A leucine sits midway along a helical face of the target, a DUF488 domain-containing protein from Actinomycetota, with glutamates on one side and a hydrophobic patch on the other. We approach this face with a 66-residue, three-helix minibinder. Every structure and binding outcome here comes from computation, not measurement.

Target sequence: MTATIVSVGYQGRSVDELIDVLRTGEVELLVDVRLNPISRKPGFSKKPLSQALAEAGIGYRHERALGNPRDNRDPFDRERYEAYLLEVGSAALVEMLELAKSVRIALLCFEREHSDCHRSCILDFAAQKHAVRMLKL

Starting binder: MSEMMKRKLRVFARSEEISLDQLEFIQYLAIRFFGAGQLSEEEFAEIVRQYERIREEIEERRRRQQ

Co-folded model of the target and the binder:
Amino acid sequence: MTATIVSVGYQGRSVDELIDVLRTGEVELLVDVRLNPISRKPGFSKKPLSQALAEAGIGYRHERALGNPRDNRDPFDRERYEAYLLEVGSAALVEMLELAKSVRIALLCFEREHSDCHRSCILDFAAQKHAVRMLKL
Amino acid sequence: MSEMMKRKLRVFARSEEISLDQLEFIQYLAIRFFGAGQLSEEEFAEIVRQYERIREEIEERRRRQQ
Repeated sequence: MTATIVSVGYQGRSVDELIDVLRTGEVELLVDVRLNPISRKPGFSKKPLSQALAEAGIGYRHERALGNPRDNRDPFDRERYEAYLLEVGSAALVEMLELAKSVRIALLCFEREHSDCHRSCILDFAAQKHAVRMLKL
Repeated sequence: MSEMMKRKLRVFARSEEISLDQLEFIQYLAIRFFGAGQLSEEEFAEIVRQYERIREEIEERRRRQQ
């Protein structure tokens, strides 16, 4: 069986729109890969987001180890993030891949476009595995 | 970067439990960094040799345990 891992960003979306997208992807668990899960956008900080997802029957998990370092924003440097991921995030990466075998997960960060976000570094590696497919929503 | 990859491979070589996914991630990044000009040919070749040796040792160990 091929595991599907969903790529999703909340830029330009309400929480309700995000939930609709996640249901379309049949997502069971949202894995929040923001380093700090705080947002000025209403409903997207960790606690209210987790509560809204729970009401919709979707699990929530914040994975700080997969976050992008604060000093690696604007501009985002892919190789710098990948070095950070190897140094501090590789155990979390492997755990996520194992979880994805039995749970439909989505990786969440801000950027709407997959390629603009550090989640692309995670999912590009995951998707090269034969038994893993990426779904961008 | 080269030294961090080699350090992690040395740890794996001495560990009883190693995730093959973690080992494959090192190879994946070695290929990417070599293609980006961030590893020399010598550094890349050394990392690949260490990766292959460790992978062979893990697979032999698993056969003996089955």

That leucine is the target's L86. Mutations are always in the binder, and every residue numbered 78 or above is the target's.

## Positions 22 and 38

The binder's Q22 rests against target V94, and Q38 against E79. Would Q22E+Q38K bind better or worse than the start? Better, by prediction, and it becomes the working design. E22 hydrogen-bonds to S90 and the backbone of A91, while K38 finds no lasting partner. Those bonds may explain the gain, though neither mutation is tested alone.

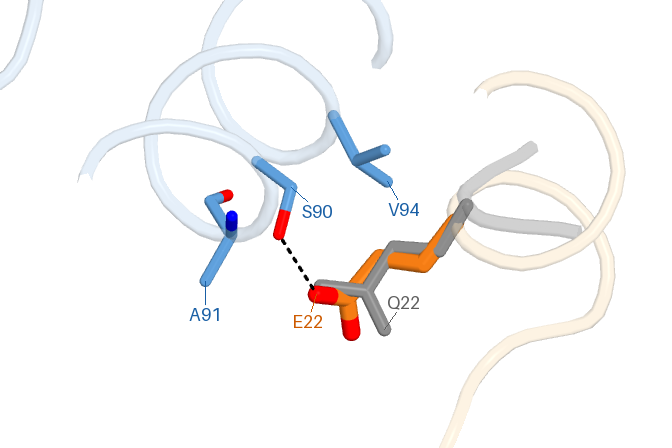
Q22E beside target S90, A91 and V94, with the old side chain gray, the new one orange and the target's residues blue. Dashes in these pictures mark polar contacts in a single prediction; the text goes by what most predictions agree on, which may be fewer bonds.

## Positions 4, 5 and 29

M4 touches target A83, L86 and E87, M5 grazes L86, and L29 lies against E82 and L86. Does the binder do better with M4V+M5A+L29E? No, predicted binding is far worse, and we discard it. No reliable bound arrangement emerges. Plausibly, glutamate at 29 repels E82 and covers L86 poorly.

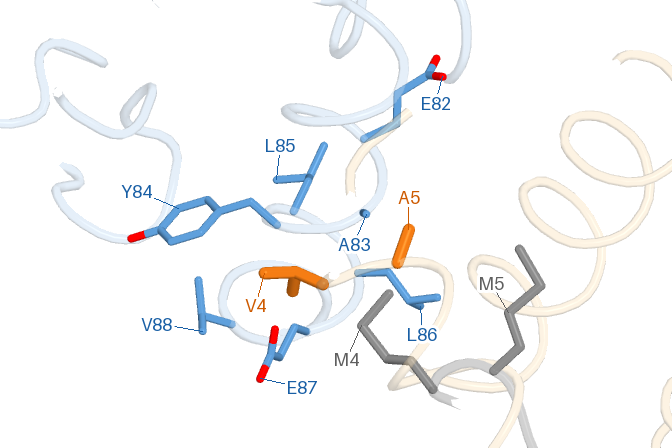
M4V+M5A overlaid on the earlier design's pose, near target A83, L86 and E87.

## Positions 8, 12 and 33

K8 touches target L86 and hydrogen-bonds to the backbone of L86 and E87, F12 has no steady partner, and F33 meets E79 and E82. Does K8R+F12L+F33Y improve or worsen binding? It improves predicted binding, so all three carry forward. R8 hydrogen-bonds to S90 and Y33 to E82, but we cannot tell from this whether either bond helps.

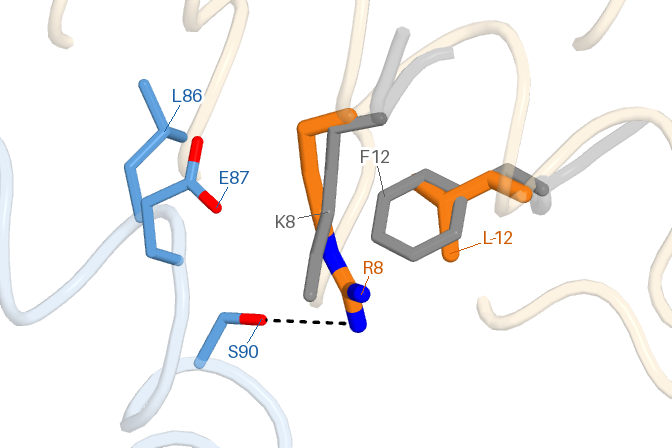
K8R+F12L with target L86, E87 and S90.

## Positions 24, 29 and 38

E24 forms a salt bridge with target K129, L29 touches E82 and L86, and K38 brushes E79. Is E24L+L29F+K38F a gain, a loss or neutral? A large predicted loss, so the working design stands. The binder cannot be placed with confidence. Removing the charge pair may hurt, as may crowding a ring into position 29.

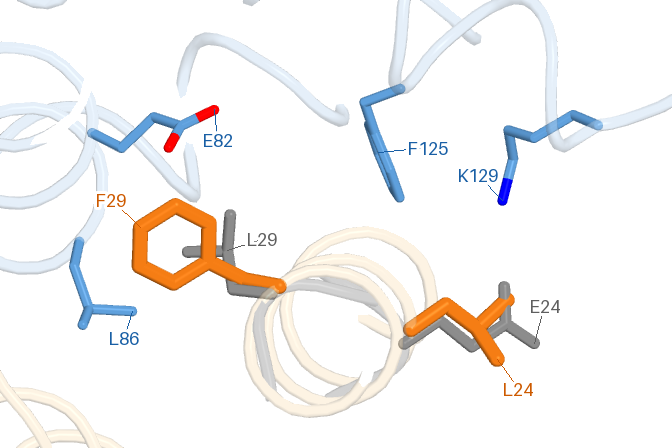
L29F+E24L overlaid on the earlier design's pose, with target E82, L86, F125 and K129.

## Positions 8, 22 and 52

R8 contacts target L86 and S90, E22 contacts S90, A91 and V94, and E52 is off the interface. What should we expect from R8Y+E22Q+E52I? Probably unchanged binding, and we leave it behind. Y8 keeps only L86, and Q22 loses the backbone bond. Binder R7 and R10 engage E87, while D21 loses its bridge to K129, so gains and losses may cancel.

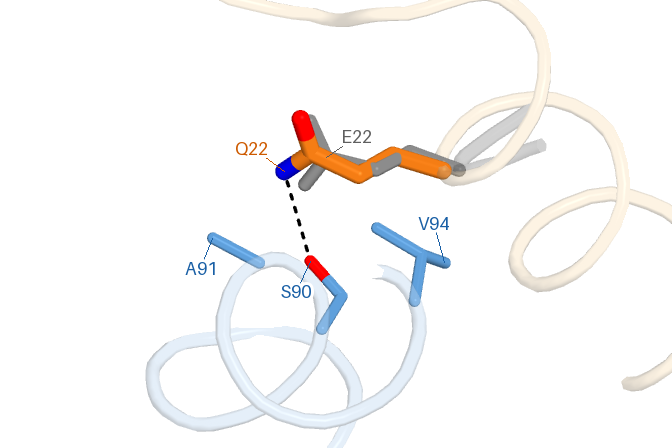
E22Q beside target S90, A91 and V94.

## Position 25

The binder's F25 nestles among target L85, L86, S90, L93 and F125. Is binding stronger or weaker with F25Q? Far weaker, the prediction says, so F25 stays. No dependable complex is found. This lone mutation suggests that a polar amide cannot replace a ring in such a hydrophobic pocket.

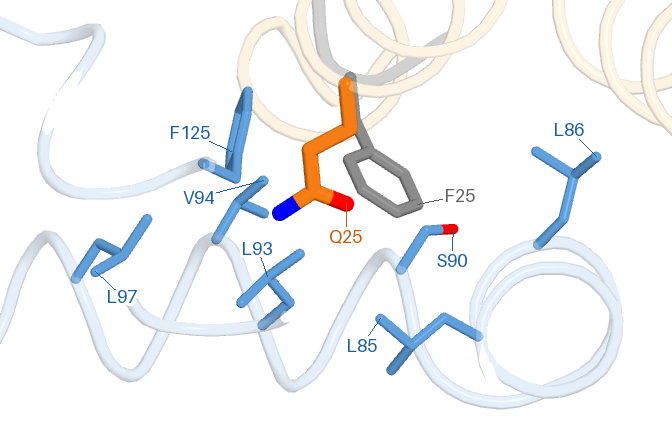
F25Q overlaid on the earlier design's pose, among target L85, L86, S90, L93 and F125.

## Positions 8, 22 and 44

R8 still meets target L86 and S90, E22 meets S90, A91 and V94, and F44 has no regular contact. Would R8F+E22Q+F44Y bind better or worse than the working design? Better, as computed, and we adopt it. F8 lies on L86, Q22 hydrogen-bonds to S90, and R7 and R10 engage E87. Much the same contacts appear with R8Y+E22Q+E52I, so they do not explain the difference.

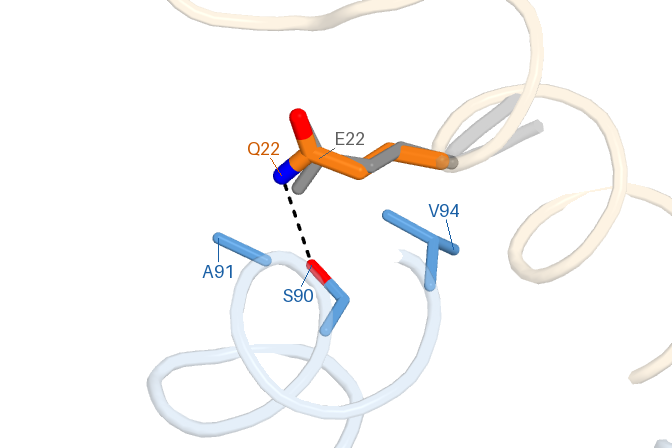
E22Q with target S90, A91 and V94.

## Positions 24, 25 and 32

E24 pairs with target K129, F25 fills its pocket, and R32 pairs with E82. Does E24M+F25L+R32D bind better? No, it is predicted to be far worse, and we drop it. With no trustworthy placement, we can only infer causes: two salt bridges are forfeited, leucine may underfill the pocket, and aspartate would face an acid.

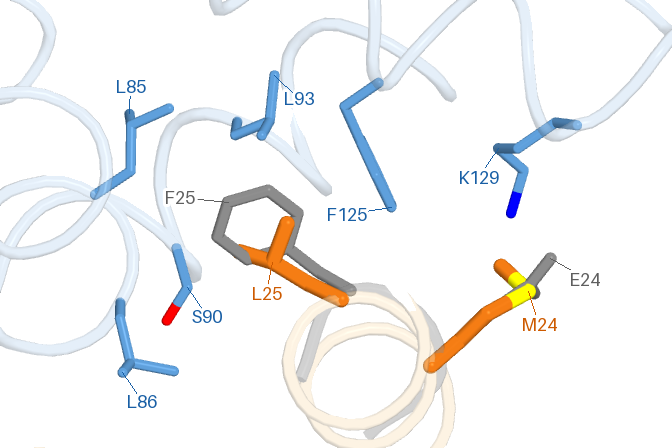
F25L+E24M with target L85, L93, F125 and K129.

## Positions 8, 24 and 29

F8 and L29 share target L86, L29 also touches E82, and E24 pairs with K129. Does F8N+E24L+L29R improve or worsen binding? It greatly worsens modelled binding and is set aside. No convincing binding mode remains, perhaps because two hydrophobic partners of L86 turn polar while K129 loses its acid.

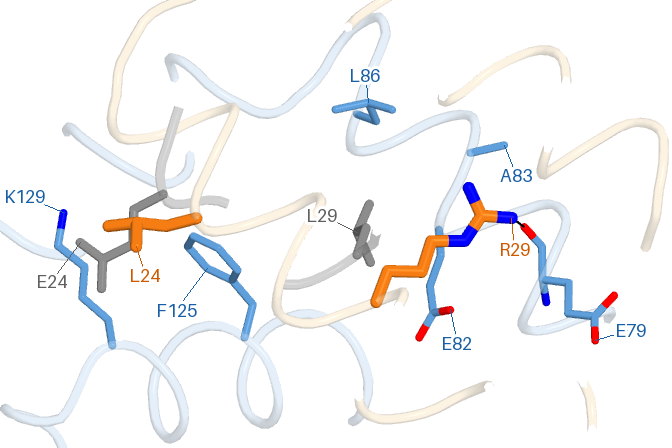
L29R+E24L with target E82, L86, F125 and K129.

## Positions 7, 19 and 29

R7 leans on target A83 and E87, S19 skims V94, and L29 meets E82 and L86. Would you call R7E+S19D+L29M a gain, a loss or neutral? A predicted loss, so nothing carries forward. M29 keeps both neighbors and D19 has no steady contact. E7 touches A83 and L86 but sits near E87, making repulsion a reasonable suspect.

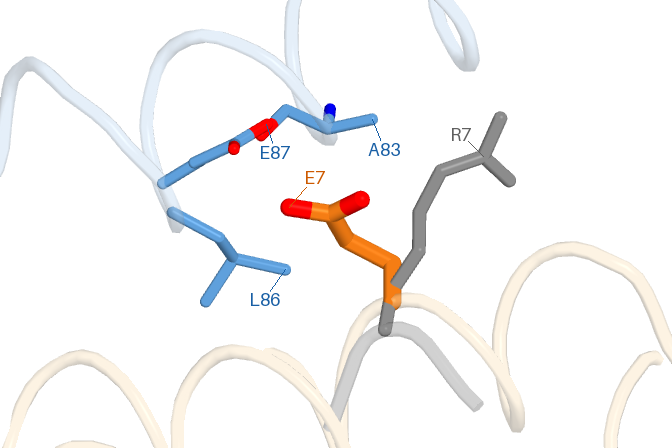
R7E beside target A83, L86 and E87.

## Position 33

Y33 lies against target E79 and E82, hydrogen-bonding to the latter. What is the expected outcome of Y33F? Probably improved binding, and F33 enters the working design. The ring now also reaches A83, and binder R32 settles against E82. Apparently the hydroxyl's bond does not repay its cost in packing or lost water, so the earlier gain may have come from K8R or F12L.

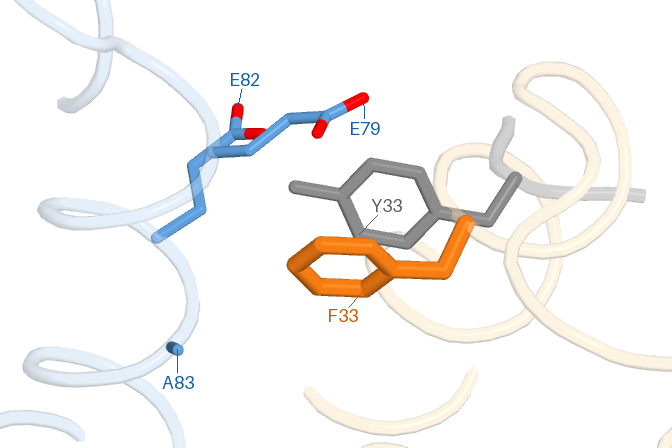
Y33F beside target E79, E82 and A83.

## Position 62

R62, on the binder's third helix, makes no lasting target contact. Stronger or weaker with R62E? Neither: predicted binding is about equal, and R62 stays. E62 also finds no partner, which probably explains why reversing the charge matters so little.

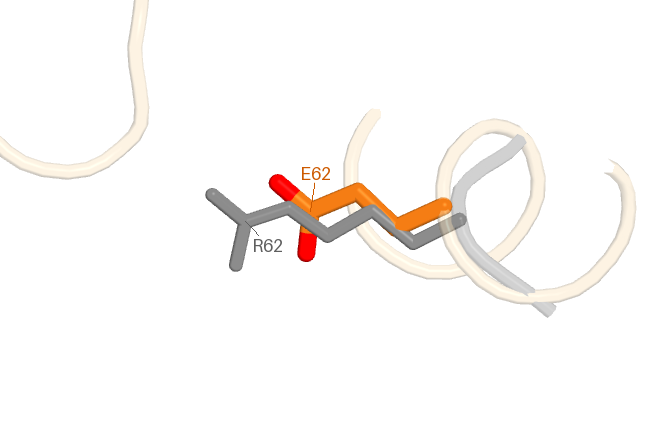
R62E, with no target residue near enough to draw.

## Position 59

E59, on the same helix, also lacks a target partner. Would E59K bind better or worse? About the same, by prediction, so we keep the working design. K59 likewise stays clear of the interface.

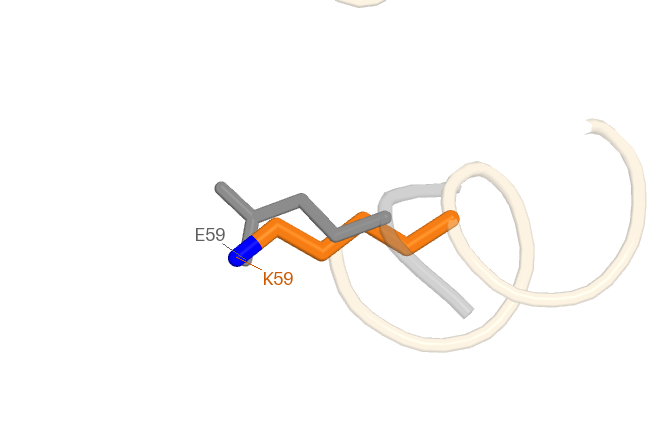
E59K, with no target residue within drawing range.

## Position 28

The binder's Y28 lies against target F125 and Q128. Does the binder do better with Y28L? No, computed binding is far worse, and Y28 remains. L28 touches F125 but misses Q128, and R32 loses its packing against E82. Leucine seems too small to span what the ring covers.

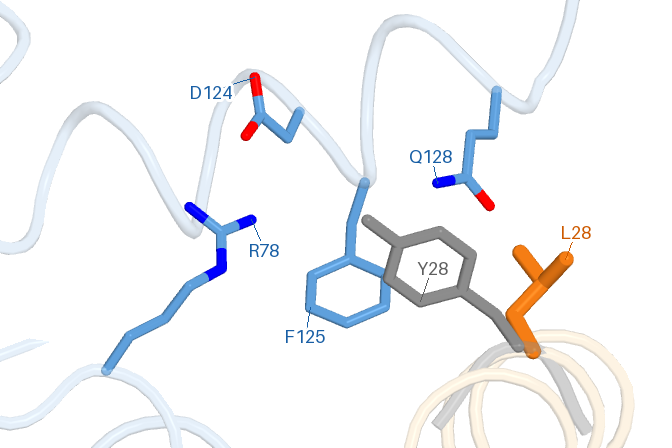
Y28L with target R78, D124, F125 and Q128.

## Positions 11, 14, 24 and 29

V11 touches target L86 and E87, R14 grazes E87, E24 pairs with K129, and L29 meets E82 and L86. Does V11S+R14Y+E24D+L29Q improve or worsen binding? It sharply worsens predicted binding, and we pass over it. D24 preserves the salt bridge, but S11 keeps only L86, Y14 has no steady partner, and Q29 scarcely reaches its neighbors. Thinner hydrophobic cover on L86 is a likely contributor.

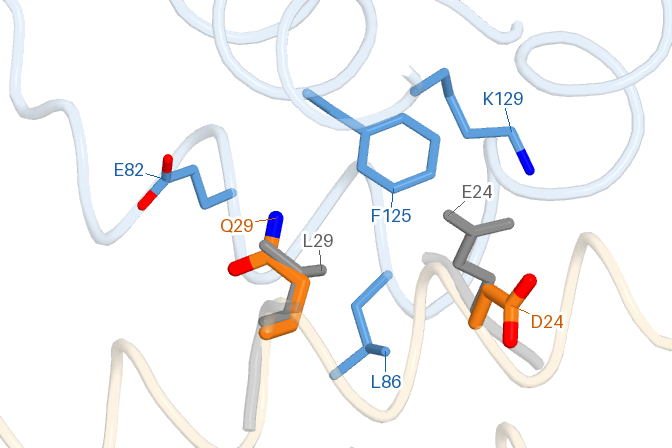
E24D+L29Q with target E82, L86, F125 and K129.

## Positions 18, 31, 33 and 59

F33 contacts target E79, E82 and A83, while I18, I31 and E59 have no stable contacts. What do we expect from I18L+I31T+F33M+E59K? Probably improved binding, and all four are kept. Only M33 touches the target, retaining the same neighbors. Target E79 gains a salt bridge with R32 and contact with A36, while losing its bridge to K38. Flexible methionine may allow this rearrangement, but its effect is not isolated.

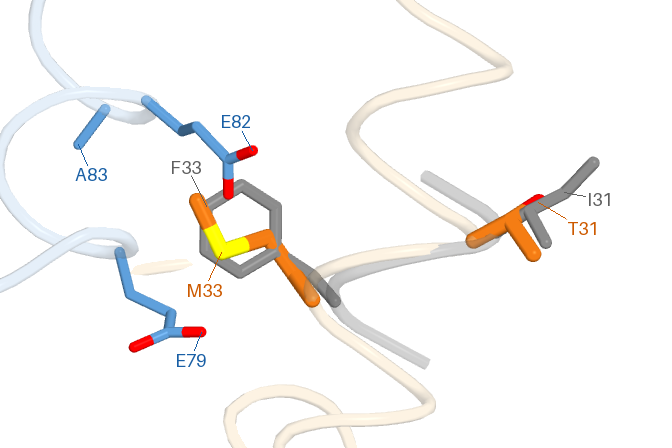
F33M+I31T with target E79, E82 and A83.

## What the target wants

That last design is the best overall, predicted to bind far better than the start, with a confidently modelled interface. It carries K8F+F12L+I18L+I31T+F33M+Q38K+F44Y+E59K.

Final binder: MSEMMKRFLRVLARSEELSLDQLEFIQYLATRMFGAGKLSEEEYAEIVRQYERIREEIKERRRRQQ

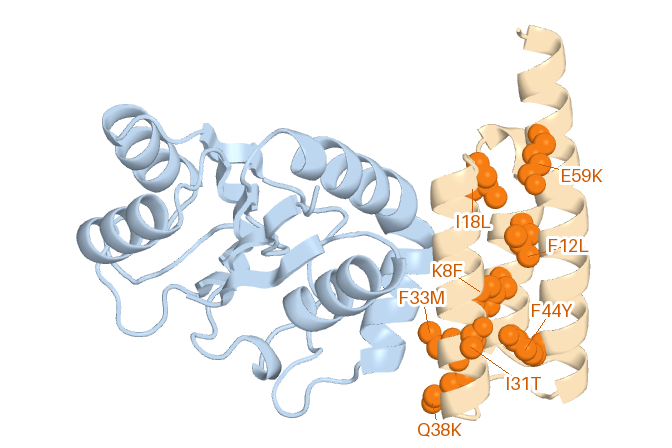
The final complex, with the target pale blue, the binder pale orange and side chains that differ from the start as orange spheres.

The predictions most clearly favor two aromatics on the binder's second helix: F25 among target L85, L93 and F125, and Y28 across F125 and Q128. They also favor hydrophobic cover for target L86, supplied by F8, V11, I26 and L29. Every design replacing L29 or E24 fares worse, although neither is ever changed alone.

Around that core, the favored design pairs binder E24 with target K129, R7 and R10 with E87, and R32 with E79 and E82. Position 22 suits glutamine or glutamate, hydrogen-bonded to S90, and position 33 suits phenylalanine or methionine over tyrosine. The predictions argue against shrinking the two aromatics, surrounding L86 with polar side chains, or pointing acids at the target's E82 and E87.